The target is a DUF3617 family protein from Pseudoduganella, or possibly one domain of it.

Target sequence: MKQLAALLALLWASAASAATPLTDRLAYEGAQNSVVMAGKPTLPVPPSEQLTALRQRRQCSAGGPAAHWAIIDSTLYLTHFTDCGSTVPLGAVYEGVTAPLVATWISGELQTGRGAVICFTVEKGAVSDTMVTFTVDRGIVTDVEERDNSGNCPER

Starting minibinder sequence: GRTLKELFPGYYEDLEEYMPQLVKLFKNEDDIRKKIDDFIEELGEKAGDKLPELEENKEQYKKDLFEKFLPLWQAQ

In silico complex, binder last:
């Protein structure tokens, strides 16, 4: 039991991580970084048949498409996707959409890095010296908190 | 075989974007090689069993990254 559970956990951990930080990306104040919500590497997006088809194609080992977001003037937007290094515009995923979508379906805390990059790790990608936490209410940023992140590089 | 960018496209794009900043952290040429080696070995530990291609090309990936980082480090 324990050996089987450990083996299954290793298999699931590898599959779940895809050995890559396939996280969504956030553009904020002229920089782009990984973004997480409640510790999860991808944020919810509206469903579509086209999005489901992209997730099923398996064109690369990294799993499905990553969403790209932007915070501009305290508003959170979904801007596009990338899939295996290629940009996928929103109109290819959501019929009739020609501009970034205000992310009215997003409420919670978002976290991203800011400032100088202090390391690059397998699990986290680029690690910045500052962690920024956004409090978001239906796509509107209501609070921004910055904290020191300079101790979060592994000592390898 | 596929390149690191082809295997991990979003991840590799971040790495490329941050290369100019990352080179500021290297102390010398041996440090560049050690950090690349450690990174690729860790990547192999976490993903290699699921991506045999990664293990097969590990030394080429180390060489490719070194060839990208070294000139950037030298130019600063």
């Amino acid at each position: 039991m324990k050996q089987l559970a450990a083996l299954l956990a290793l298999l699931w951990a590898s599959a779940a991580s895809a050995a890559t930080p396939l996280t969504d990306r956030l553009a904020y104040e002229g920089a782009q970084n990984s973004v997480v919500m409640a510790g999860k590497p991808t944020l919810p997006v509206p469903p579509s048949e086209q999005l489901t088809a992209l997730r099923q194609r398996r064109q690369c080992s990294a799993g499905g498409p990553a969403a790209h977001w932007a915070i501009i003037d305290s508003t959170l937007y979904l801007t596009h996707f990338t899939d295996c290094g290629s940009t996928v515009p929103l109109g290819a995923v959501y019929e009739g959409v020609t501009a970034p979508l205000v992310a009215t379906w997003i409420s919670g805390e978002l976290q991203t890095g800011r400032g100088a990059v202090i390391c690059f790790t397998v699990e986290k990608g680029a690690v910045s010296d500052t962690m920024v936490t956004f409090t978001v209410d239906r796509g509107i940023v209501t609070d921004v908190e910055e904290r020191d992140n300079s101790g979060n590089c592994p000592e390898r | 075989g596929r390149t690191l960018k082809e295997l991990f496209p979003g991840y590799y794009e971040d790495l490329e974007e941050y290369m100019p900043q990352l080179v500021k952290l290297f102390k010398n040429e041996d440090d560049i090689r050690k950090k690349i080696d450690d990174f690729i070995e860790e990547l192999g530990e976490k993903a290699g069993d699921k991506l045999p291609e990664l293990e097969e090309n590990k030394e080429q990936y180390k060489k490719d990254l070194f060839e990208k980082f070294l000139p950037l480090w030298q130019a600063q």

Every structure and binding outcome here is predicted by computation, not measured.

Q: If the F8G variant were made, would the binder lose grip on the target?

A: No, its predicted grip stays about the same. F8, in a binder loop, rests against target A19, while glycine only grazes target C60, S61 and A62. The binder repositions, and its Y11 and Q21 lose their hydrogen bonds to the target backbone, apparently at little net cost. The starting design remains the reference, the best design so far, on which each variant is built.

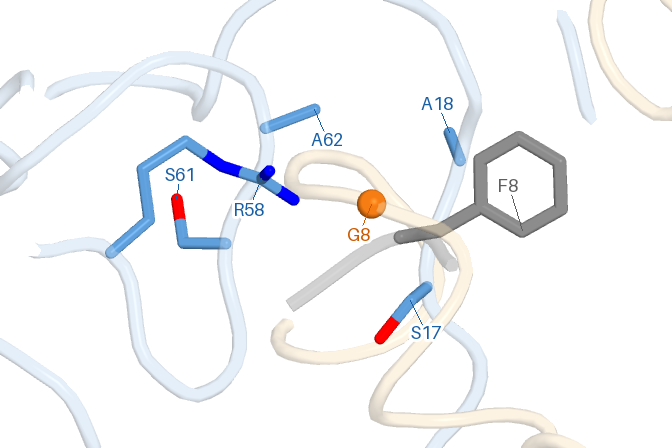
F8G near target S61 and A62, with the old binder overlaid on the new pose, the old side chain gray, the new one orange and target residues blue. In every panel, a dashed line is a polar contact in that particular model; the description keeps to bonds found in a majority of the models.

Q: Would F39L tighten or loosen the grip?

A: Neither, the model suggests. F39, on the binder's second helix, lies against target F120, T121 and V122, whereas the smaller leucine just brushes F120 and V122. As the binder resettles, its Y11 trades hydrogen bonds with the T121 and V122 backbone for one with target T20, and its E13 and D14 find new contacts, which may compensate. The swap is not kept.

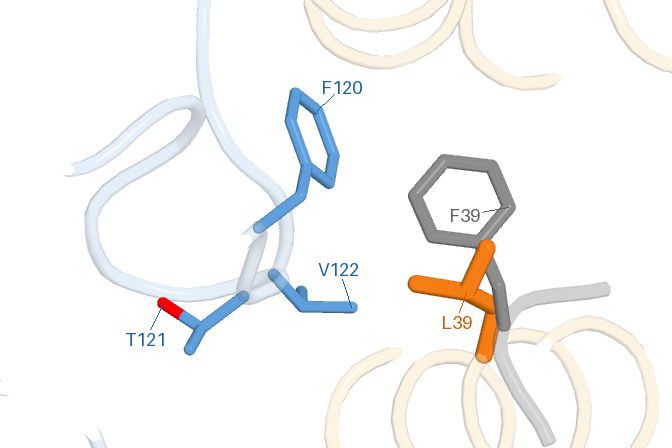
F39L beside target F120, T121 and V122.

Q: Suppose L15I were introduced. What would happen to binding?

A: Little change is predicted. L15, on the first helix, touches target F120, but isoleucine finds no lasting partner. The binder moves, bringing its D14 against F120 and its K46 against target V122, perhaps making up the loss. The reference is unchanged.

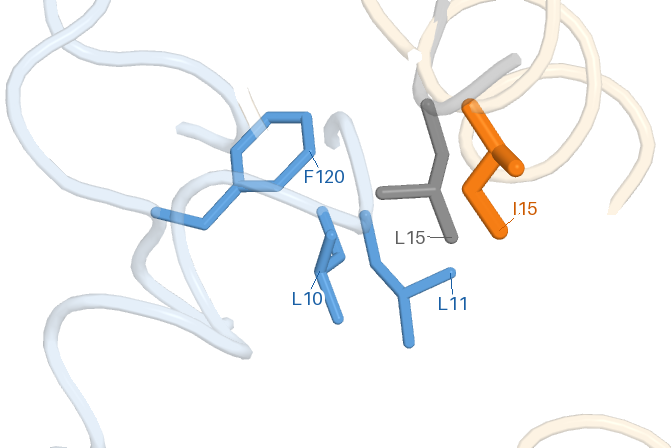
L15I with target L10, L11 and F120.

Q: If the L22A variant were made, would it lose grip?

A: Yes, its predicted grip loosens greatly. The binder's L22, on the first helix, covers a hydrophobic patch formed by target V117, C119 and F120. With alanine, the binder cannot be placed reliably, probably because a lone methyl group is too short to fill that space. The leucine stays.

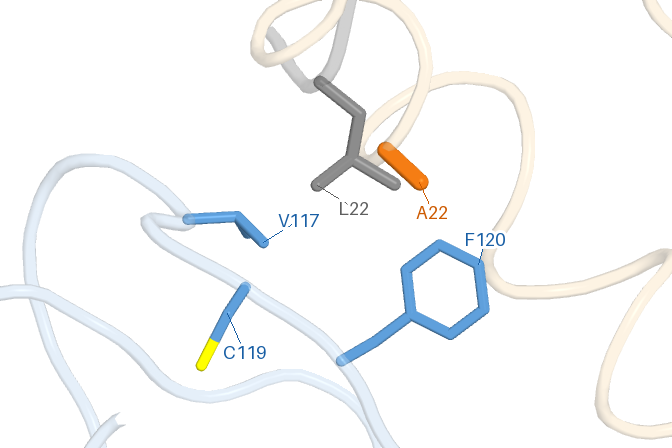
L22A at target V117, C119 and F120.

Q: Would F39V+A47F tighten or loosen the grip?

A: Loosen it sharply, according to the prediction. On the second helix, valine replaces the ring that meets target F120, T121 and V122, and phenylalanine adds bulk where A47 touches target A19. No trustworthy binding arrangement emerges. Lost packing or crowding could be responsible, but the swaps cannot be judged separately, and neither is kept.

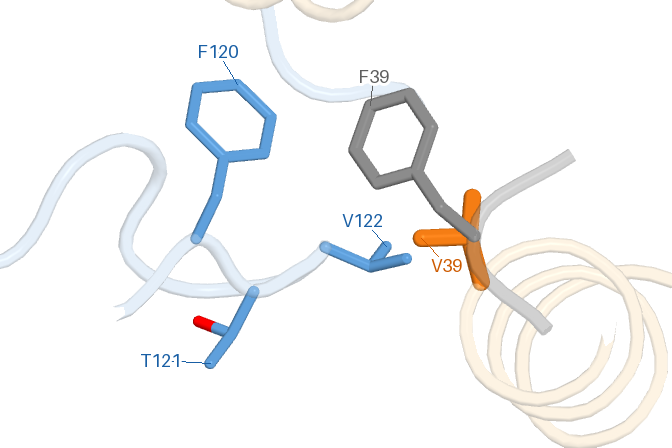
F39V beside target F120, T121 and V122.

Q: Suppose E42Q were introduced. What would happen to binding?

A: It is predicted to improve. E42, on the second helix, leans on target V122 and forms a salt bridge with target R156. Glutamine gives up the bridge but keeps the packing, and hydrogen bonds to the V122 backbone. Unlike glutamate, its amide can donate a hydrogen bond, which may suit this loop. The binder also shifts: its E17 gains a hydrogen bond to target Q32, while its Y11 loses those to the T121 and V122 backbone. This variant becomes the reference.

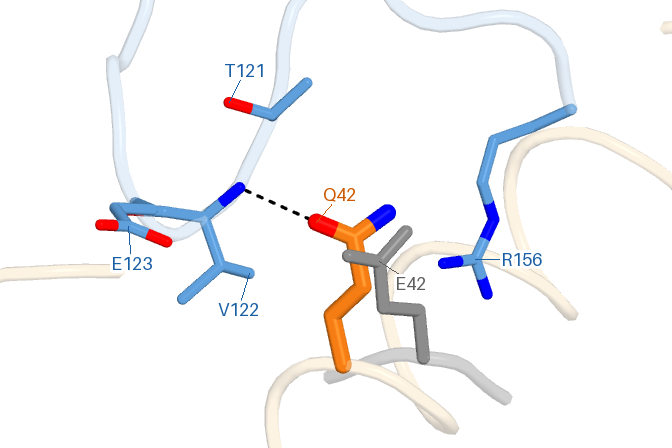
E42Q with target T121, V122, E123 and R156.

Q: If the E13D variant were made, would it lose grip?

A: No, the computed grip holds about steady. E13, on the first helix, only skims target L22, C84 and G85, and the shorter aspartate makes no consistent contact. The acid probably contributes little in either form. The swap is set aside.

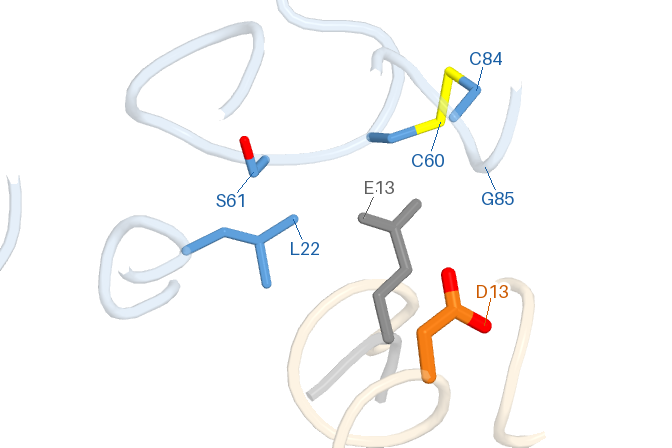
E13D near target L22, C84 and G85.

Q: Would K46M tighten or loosen the grip?

A: Loosen it, in the model. K46, on the second helix, lightly touches target V122 and E123, and methionine settles more fully against V122. The binder moves, however, and its Q42 and E17 lose their hydrogen bonds to the V122 backbone and target Q32. Binder Y11 and Q21 regain bonds to the target backbone, but these seem a poor exchange. The lysine stays.

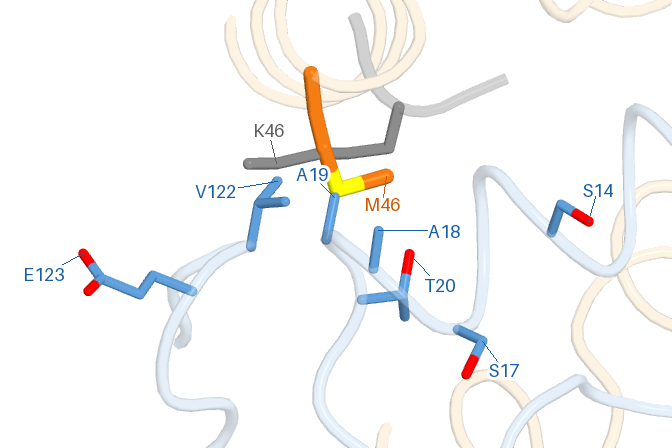
K46M with target T20, V122 and E123.

Q: Suppose Q21F+F39I were introduced. What would happen to binding?

A: It is predicted to weaken severely. Q21, on the first helix, sits against target V117, and F39 against target F120 and V122. With both replaced, the model finds no dependable way to seat the binder. Both failed pairs put a beta-branched residue at position 39, which is suggestive, but Q21F could equally be responsible here. Both swaps are dropped.

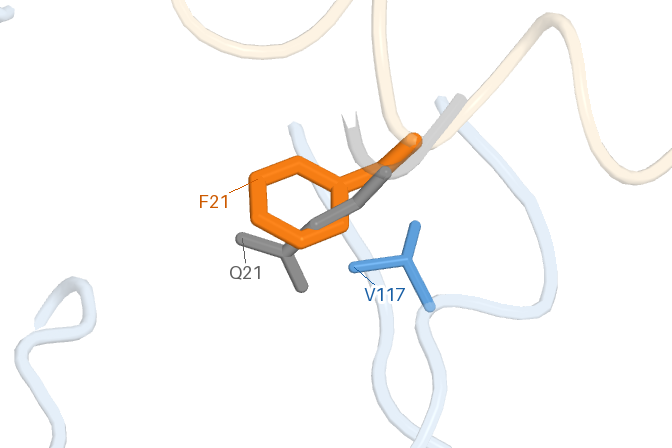
Q21F beside target V117.

Q: If the Q42L variant were made, would it lose grip?

A: Yes, the modelled grip becomes far looser. Q42 both touches target V122 and hydrogen bonds to its backbone. Leucine's side chain cannot make that bond, and the binder's placement becomes uncertain. Since glutamate is tolerated and glutamine does better, this position seems to need a polar tip. Q42 is retained.

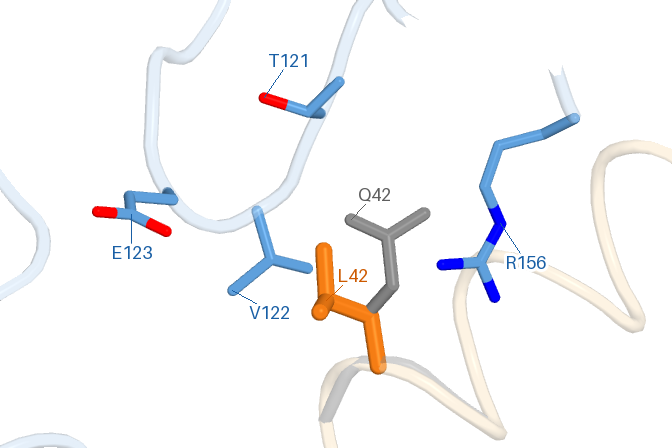
Q42L near target T121, V122 and R156, with the variant overlaid on the earlier design's pose.

Q: Would E13I tighten or loosen the grip?

A: Tighten it, the prediction says. Where glutamate only skims the surface, isoleucine nestles against target C60 and C84, and the binder's G10 gains a backbone-to-backbone hydrogen bond with C60. These nonpolar cysteine side chains plausibly suit a hydrocarbon better than either acid. E13I joins E42Q in the reference.

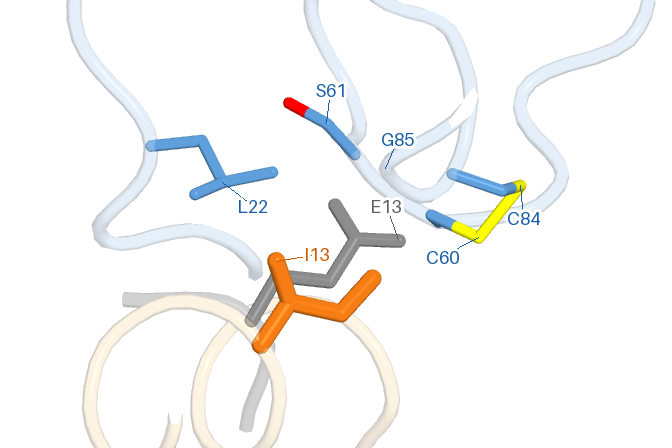
E13I with target L22, C60 and C84.

Q: Suppose D14L were introduced. What would happen to binding?

A: It is expected to weaken. D14, on the first helix, touches target F120 and forms a salt bridge with target R25. Leucine keeps the F120 contact and adds target L22, but cannot pair with the arginine. Binder Y18 picks up a hydrogen bond to R25, while binder Q42 loses its bond to the target V122 backbone. The extra hydrophobic contact apparently does not cover the losses, so D14 stays.

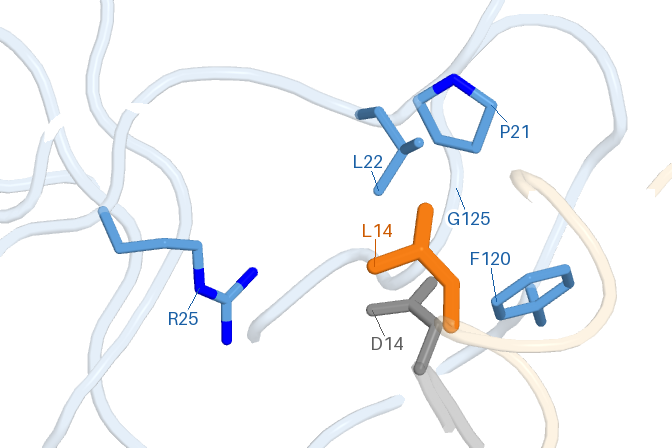
D14L among target L22, R25 and F120.

Q: If the F39Y variant were made, would it lose grip?

A: No, its predicted grip tightens. Tyrosine keeps an aromatic ring against target F120 and V122, just as phenylalanine does. Its hydroxyl shows no hydrogen bond to the target, so the contacts leave the gain unexplained. F39Y is carried into the reference.

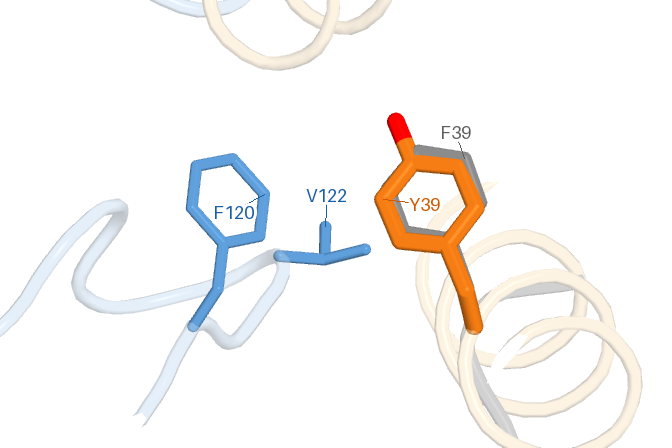
F39Y beside target F120 and V122.

Q: Would Q21M tighten or loosen the grip?

A: Loosen it, by the computed result. Glutamine and methionine both lie against target V117, and the contacts offer no clear reason for the drop. A greasier side chain does not automatically help, even beside a valine. Q21 stays.

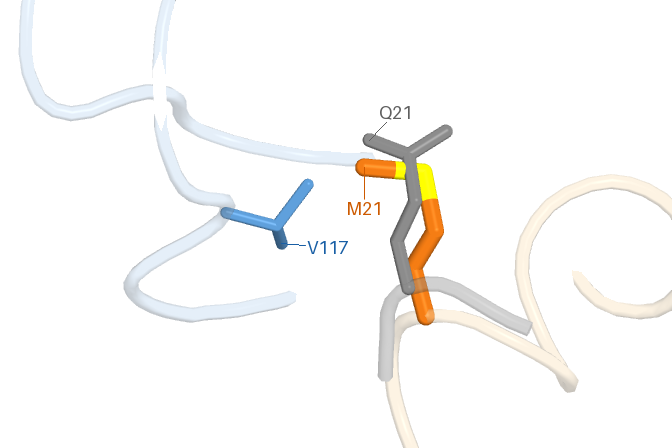
Q21M beside target V117.

Q: Suppose L22I+D38Q were introduced. What would happen to binding?

A: It is predicted to improve. Isoleucine at binder position 22 meets target F120 as leucine does, and position 38, on the second helix, only grazes target R156 before and after. Nearby, binder L25 gains contact with target C119. A snugger fit over this hydrophobic strand may be the reason, though neither swap can take the credit alone. Both enter the reference.

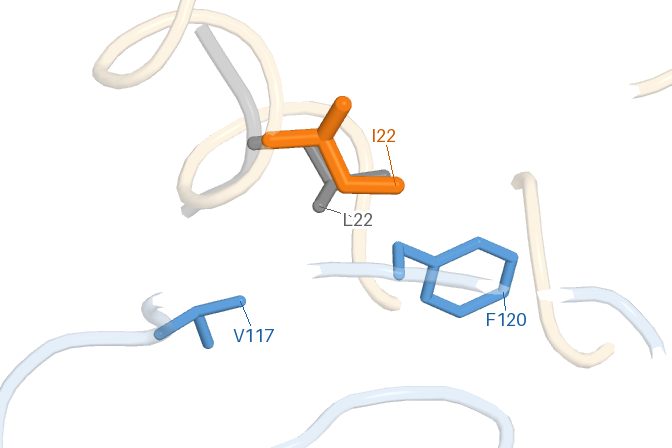
L22I with target V117 and F120.

Q: If the I22V variant were made, would it lose grip?

A: No, the predicted grip is much the same. Valine is one carbon smaller but still reaches target F120. The position seems to accept several branched hydrophobic side chains, though alanine appears too small. The reference keeps isoleucine.

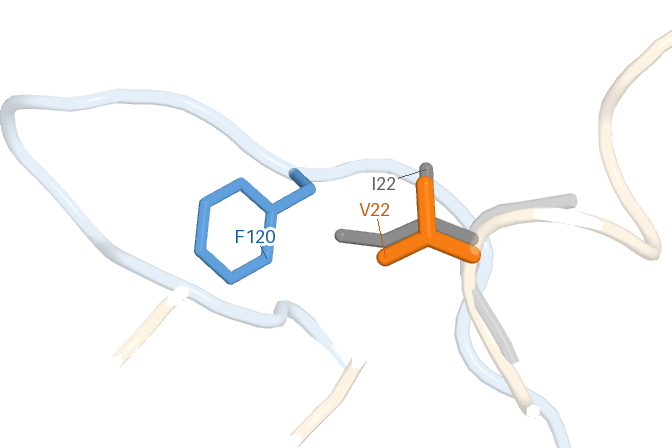
I22V beside target F120.

Q: Would L25Y tighten or loosen the grip?

A: Loosen it greatly, the model predicts. L25, on the first helix, fits against target V117, I118 and C119. Tyrosine still touches V117 and I118 but loses C119, suggesting that its long, flat ring cannot sit where the compact leucine does. The leucine stays.

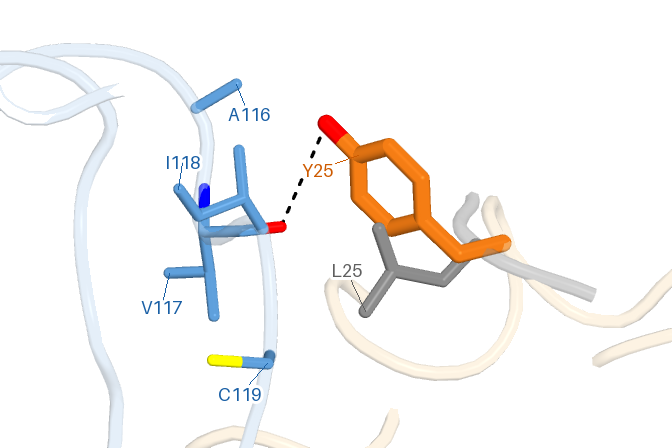
L25Y with target V117, I118 and C119.

Q: Suppose I22E were introduced. What would happen to binding?

A: A steep weakening is predicted. Isoleucine rests on target F120, whereas glutamate keeps no stable contact, probably because burying a charge on this hydrophobic patch is costly. The binder shifts, and its E17 and Y18 lose their hydrogen bonds to target Q32, N33 and S34. A salt bridge between binder K46 and target E123 does not rescue it, and the swap is dropped.

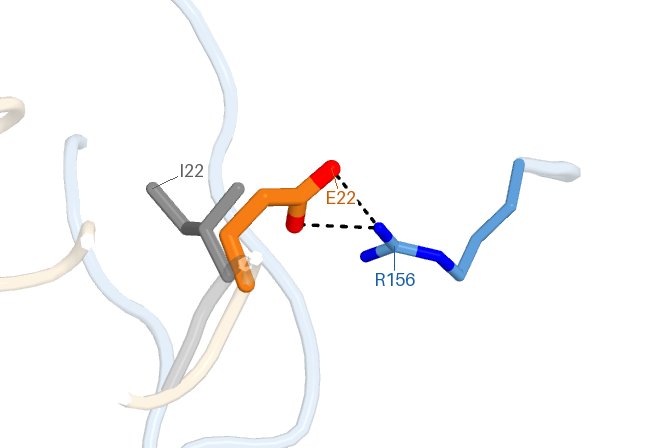
I22E with target R156, the old binder overlaid on the new pose.

The best design overall carries E13I+L22I+D38Q+F39Y+E42Q. It is predicted to bind far better than the starting design, with a confidently modelled interface.

Final sequence: GRTLKELFPGYYIDLEEYMPQIVKLFKNEDDIRKKIDQYIEQLGEKAGDKLPELEENKEQYKKDLFEKFLPLWQAQ

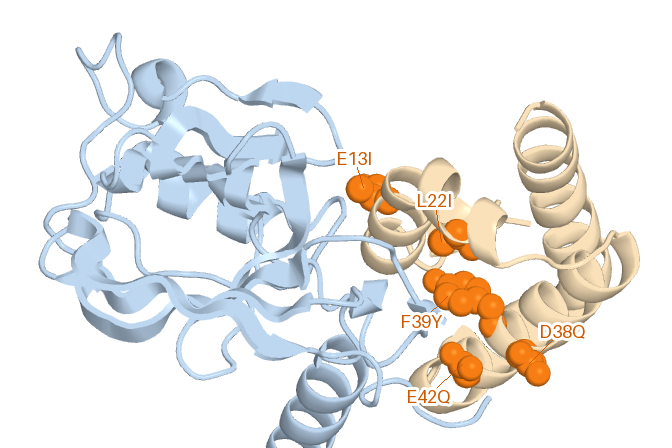
The final complex, with the target pale blue, the binder pale orange and side chains that differ from the start as orange spheres.

The predictions favor a binder that covers the target's hydrophobic stretch from V117 to V122, centred on F120. That means a branched hydrophobic residue at binder position 22, leucine at 25 and preferably tyrosine at 39, although leucine does about as well there as phenylalanine. Isoleucine at binder position 13 extends the interface to the target's C60 and C84.

Around this core, the predictions favor polar partners: aspartate at binder position 14 for target R25, and glutamine at 42 for the V122 backbone. Binder E17 and Y18, never swapped, hydrogen bond to the target strand from Q32 to S34. Positions 8 and 15 tolerate the swaps tried.

The predictions argue against alanine or glutamate at binder position 22, tyrosine at 25, leucine at 14 or 42, and methionine at 21 or 46. Valine and isoleucine at 39 remain suspect, having appeared only alongside other swaps.